Mutating a nanobody against a bacterial carrier domain-containing protein

The target, a bacterial carrier domain-containing protein, had this sequence: MEETTTTPGRSREQVENWLVNRIAEVAGLSQDAVDIQSPFVDYRLDSAVAVTVTAEFSRWLGRELPITAFWEYPTIQSLAGAVASDGGAAPSGI

The starting nanobody, numbered sequentially like the target, was: QVQLQESGGGLVQAGGSLRLSCAASGNVSSTATMGWYRQAPGKERELVAGIMSPAMIVYADSVKGRFTISRDNAKNTVYLQMNSLKPEDTAVYYCAVVQVNRARGGRVEAYWGQGTQVTVSS

All structures and binding effects described here were computed, and none were measured.

With G to N at position 105, predicted affinity stayed about the same. This CDR3 residue kept its backbone hydrogen bond to target Q37, and the new side chain also bonded to Q37, without evident benefit. The starting sequence remained the working design.

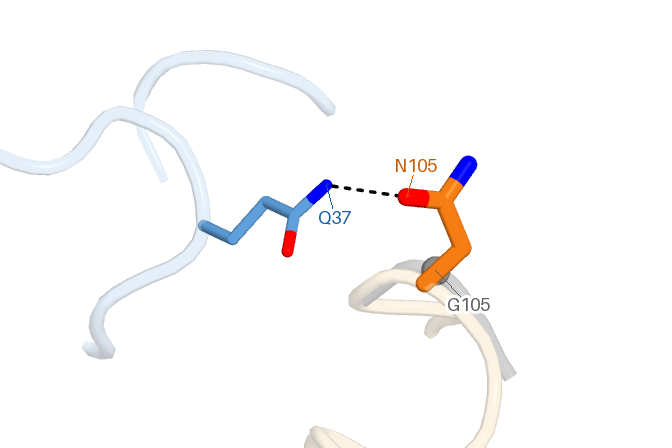
G to N at position 105 beside target Q37, with the old side chain gray, the new one orange and the target blue. Dashes in these pictures mark polar contacts in a single prediction; the description keeps to bonds found in a majority of the models.

G to A at position 50 probably left the binder binding far less tightly. The CDR2 glycine had grazed target W71, and the variant had no reliable modelled placement. There may have been no room for even a methyl group.

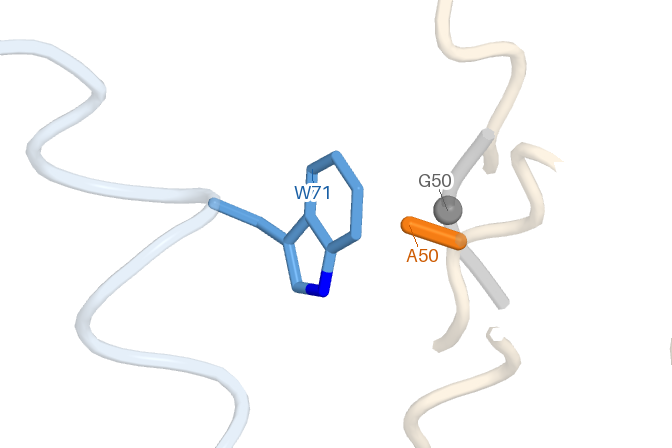
G to A at position 50, with target W71.

Predicted binding under T to F at position 33 was severely impaired. The CDR1 threonine had rested against target W71. No dependable complex emerged with phenylalanine, whose ring was perhaps too bulky here.

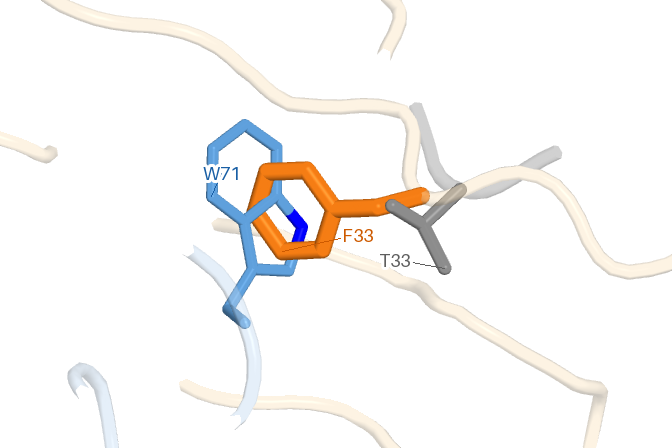
T to F at position 33, laid onto the earlier pose, with target W71.

For the variant with A to G at position 55, computed binding was much weaker than the working design's. The alanine had only brushed target D46 and S47, which hardly explained why the variant's position became uncertain. Glycine may have loosened CDR2.

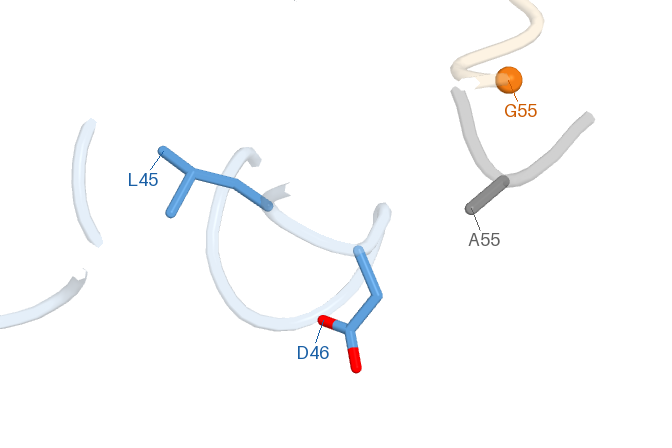
A to G at position 55, laid onto the earlier pose, with target L45 and D46.

Given G to R at position 105, the binder was expected to bind about as strongly. The backbone bond to target Q37 survived, again suggesting that the side chain mattered little. Binder V100 gained contact with target P74, and binder R102 replaced T31 against target P39. The mutation was not kept.

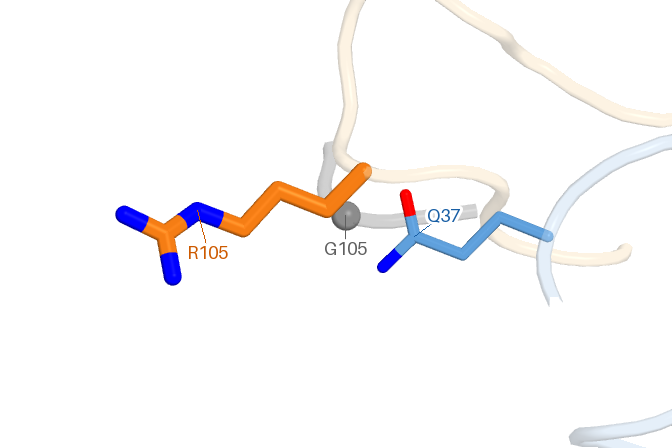
G to R at position 105, with target Q37.

With T to F at position 31, predicted affinity fell. The CDR1 threonine had lain against target P39 and V41. Although these are nonpolar, the larger, greasier ring gave no convincing arrangement.

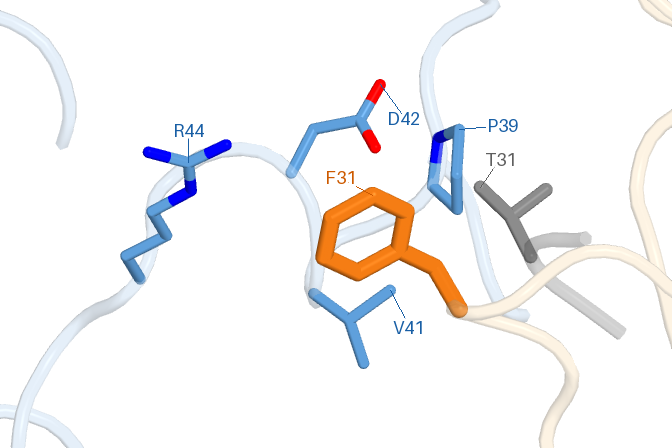
T to F at position 31, with target P39, V41, D42 and R44.

Together, S to K at position 53, V to I at position 58 and R to E at position 102 probably left the binder binding less tightly. Binder S53 had skimmed target V41, V58 had contacted target T68 and W71, and R102 had formed a salt bridge with target D35. The variant could not be placed reliably. Charge repulsion from D35 was a plausible cause, but no mutation was isolated.

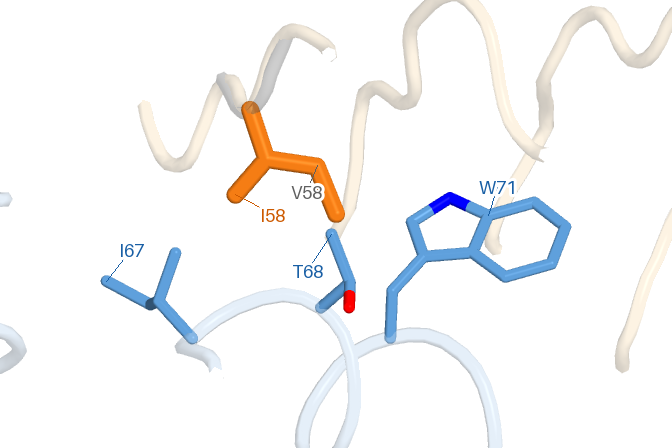
V to I at position 58, laid onto the earlier pose, with target I67, T68 and W71.

Modelled binding under T to I at position 31 was impaired. Like phenylalanine, isoleucine yielded no trustworthy complex, suggesting that threonine's small size or hydroxyl group suited the site beside target P39 and V41.

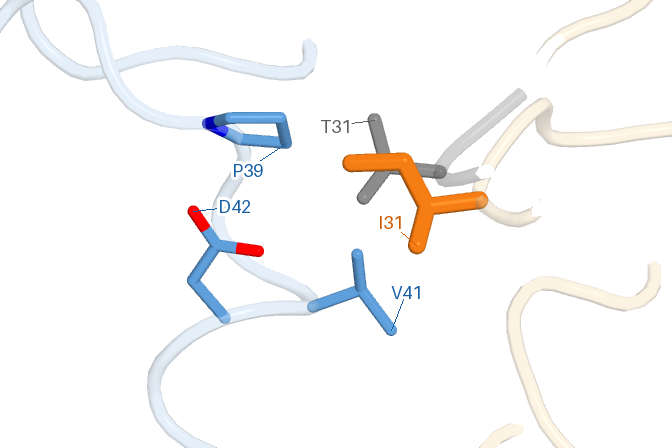
T to I at position 31, with target P39, V41 and D42.

For G to A at position 106, predicted binding was on par with the working design's. The CDR3 glycine had lain at the fringe of target Q37 and Q77, whereas alanine leaned on Q37. Binder R102 gained a hydrogen bond to target S38, but binder G105 lost its bond to Q37, perhaps an even trade. The working design stayed unchanged.

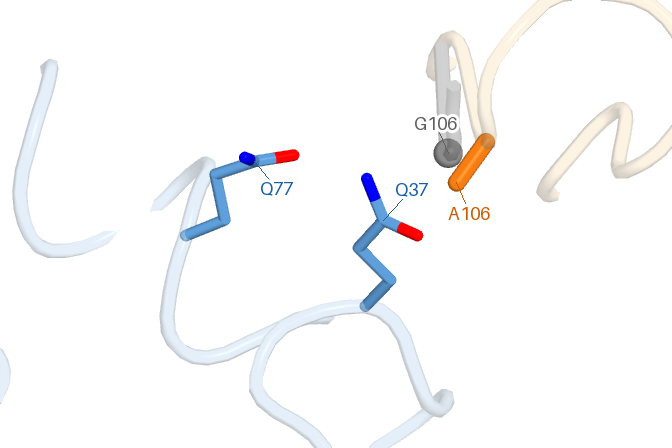
G to A at position 106, with target Q37 and Q77.

Given R to N at position 102, the binder was expected to bind far less strongly. Arginine had paired with target D35 and lain along Q37. Short, neutral asparagine could not form that salt bridge, a likely reason why no clear binding mode emerged.

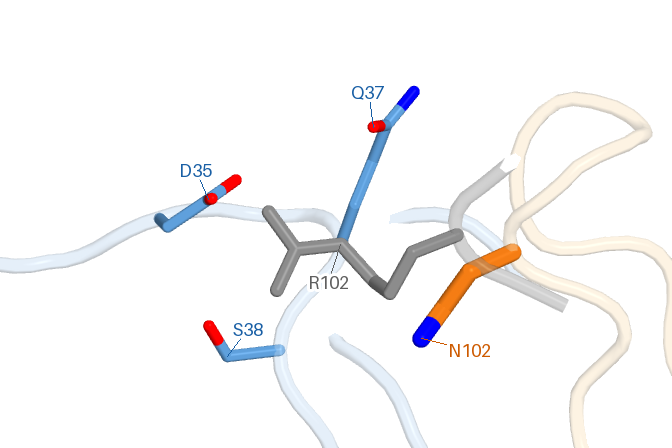
R to N at position 102, with target D35, Q37 and S38.

With G to P at position 106, computed affinity dropped sharply, and the model of the complex became unreliable. Since alanine had been tolerated, proline's restricted backbone may have distorted the loop beside target Q37.

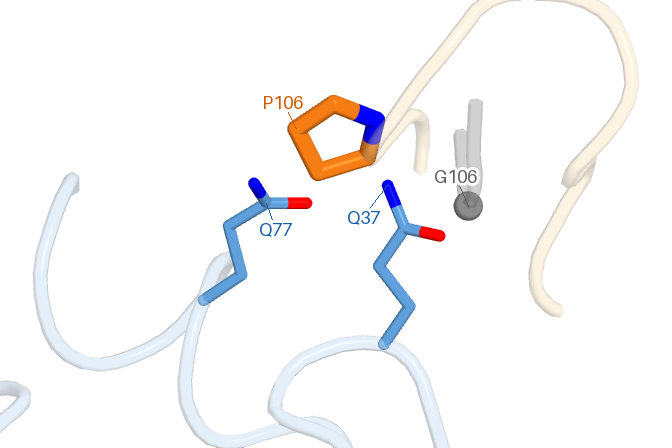
G to P at position 106, with target Q37 and Q77.

M to L at position 56 probably left the binder binding less tightly. The CDR2 methionine had lightly touched target L45 and A50, and the variant had no well-defined placement. Leucine is also hydrophobic, so its shape may have been responsible.

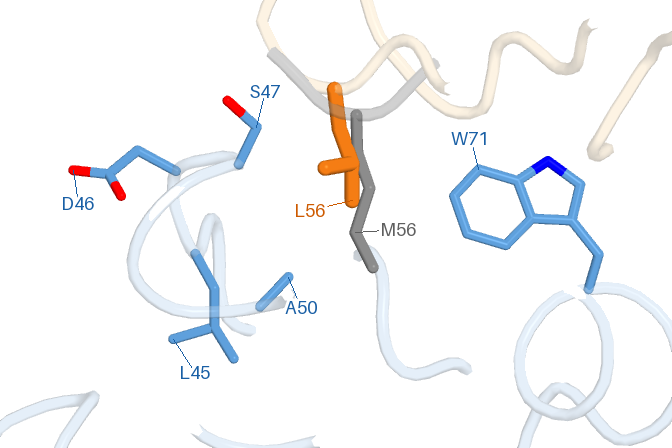
M to L at position 56, with target L45, D46, S47, A50 and W71.

Predicted binding under R to S at position 102 was greatly impaired, with no credible complex. Like asparagine, serine lacked the reach and charge to pair with target D35, strengthening the case for that salt bridge.

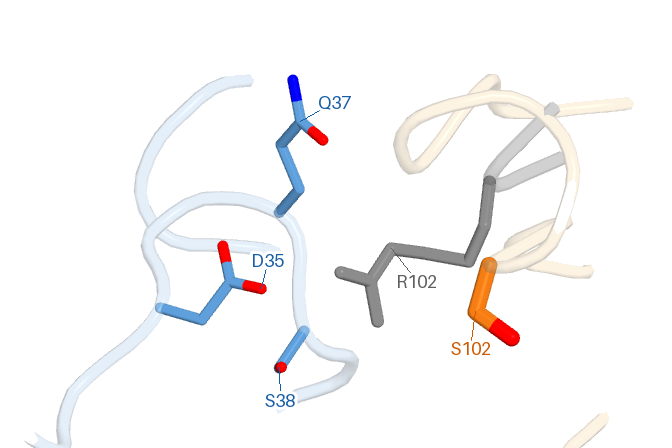
R to S at position 102, laid onto the earlier pose, with target D35, Q37 and S38.

For G to P at position 105, computed binding was weaker than the working design's, and the variant's placement was doubtful. Proline lacks an amide hydrogen and constrains the chain, so it may have disrupted the backbone bond to target Q37 that asparagine and arginine had preserved.

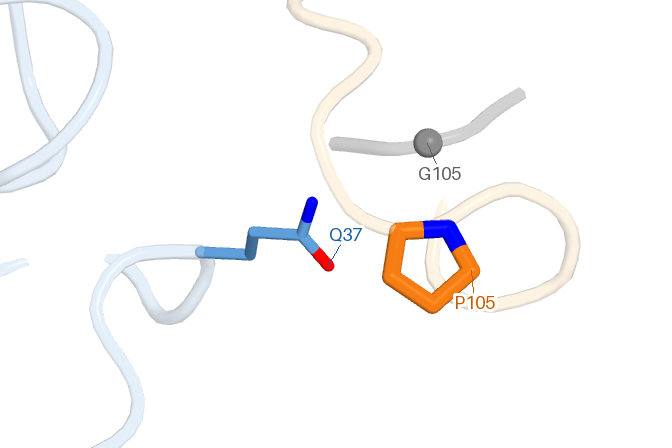
G to P at position 105, with target Q37.

Given G to N at position 35, R to F at position 102 and G to Y at position 106, the binder was expected to bind much less strongly. No reliable complex emerged. Binder G35 had sat just beside target W71, and G106 beside target Q37 and Q77. Losing the salt bridge to target D35 could have sufficed, though crowding at either former glycine was also possible.

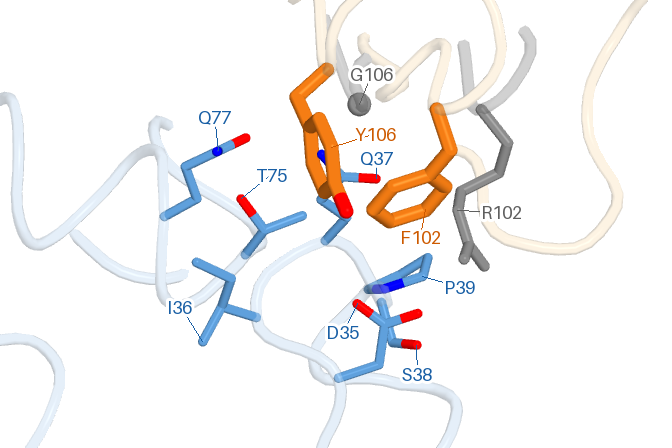
G to Y at position 106 and R to F at position 102, laid onto the earlier pose, with target D35, Q37 and neighbors.

With A to R at position 55, V to I at position 58 and A to V at position 96, predicted affinity rose. Where alanine had made glancing contact, binder R55 formed a salt bridge with target D46 and a backbone-to-backbone hydrogen bond with S47. Binder V96 reached target W71, which alanine had not steadily done, while I58 touched target T68 and W71 more lightly than valine had. Binder R102 gained a bond to target S38, but T31 lost target P39 and V98 lost target P74. The added charge pairing and packing plausibly helped, though no single mutation could be credited. This variant became the working design.

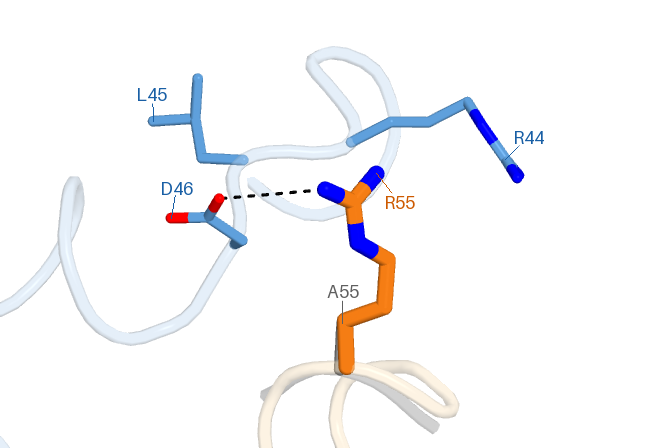
A to R at position 55, with target R44, L45 and D46.

M to F at position 56 probably left this new working design binding more tightly. Methionine had rested on target A50, while phenylalanine spread across L45, D46, S47, A50 and I67. Binder I57 gained a backbone hydrogen bond to target S47, and I58 settled against target T68. The flat ring apparently filled this site as leucine had not, although leucine was tried in the earlier background. The mutation was kept.

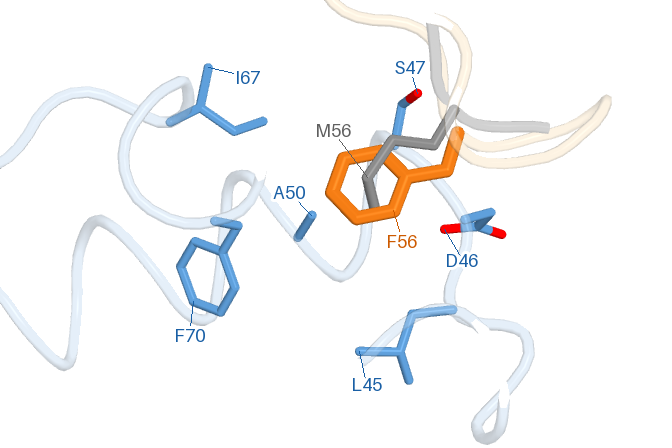
M to F at position 56, with target L45, D46, S47, A50, I67 and F70.

Predicted binding under T to N at position 33 was improved. Asparagine kept threonine's contact with target W71 and added a hydrogen bond to its backbone. Binder M34 and I51 gained backbone hydrogen bonds to W71, while binder Y37 lost a bond to it and M52 shifted from W71 to target F40. A compact amide seemed to suit a space where phenylalanine had fared poorly. This mutation was also kept.

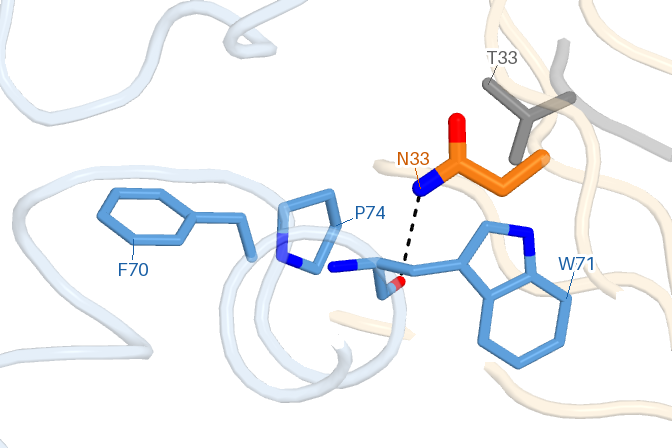
T to N at position 33, with target F70, W71 and P74.

The best design overall carried N33, R55, F56, I58 and V96. It had a confidently modelled interface and was predicted to bind far better than the start. Its sequence was: QVQLQESGGGLVQAGGSLRLSCAASGNVSSTANMGWYRQAPGKERELVAGIMSPRFIIYADSVKGRFTISRDNAKNTVYLQMNSLKPEDTAVYYCVVVQVNRARGGRVEAYWGQGTQVTVSS

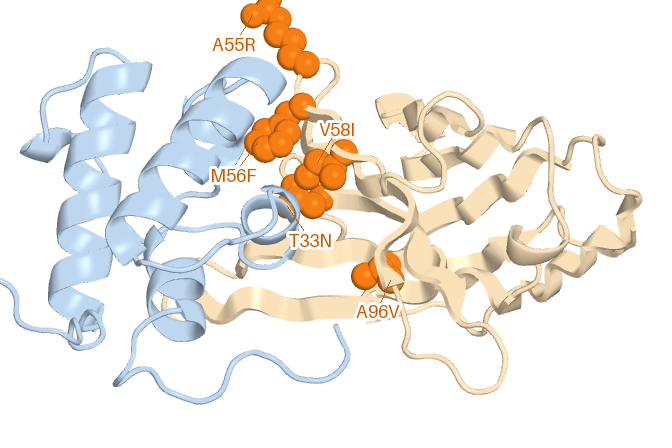
The final complex, with the target pale blue, the binder pale orange and the side chains that differ from the start as orange spheres.

The predictions favored a binder built around target W71, with nonpolar packing from binder L47, I58, V96 and V98 and a small hydrogen-bonding side chain at position 33. They favored an aromatic ring at position 56, against target L45, A50, I67 and F70, and arginine at position 102 to pair with target D35. Arginine at position 55, beside target D46, was supported only in combination with I58 and V96. Binder valines 98, 100 and 108 covered target P74, while framework Y37 bonded to target E72 and W112 met target G93 and I94.

The predictions disfavored larger hydrophobic residues at binder position 31, phenylalanine at 33, even alanine at 50, glycine at 55, leucine at 56 and loss of arginine at 102. Positions 105 and 106 tolerated some substitutions without gain, but proline was disfavored at both.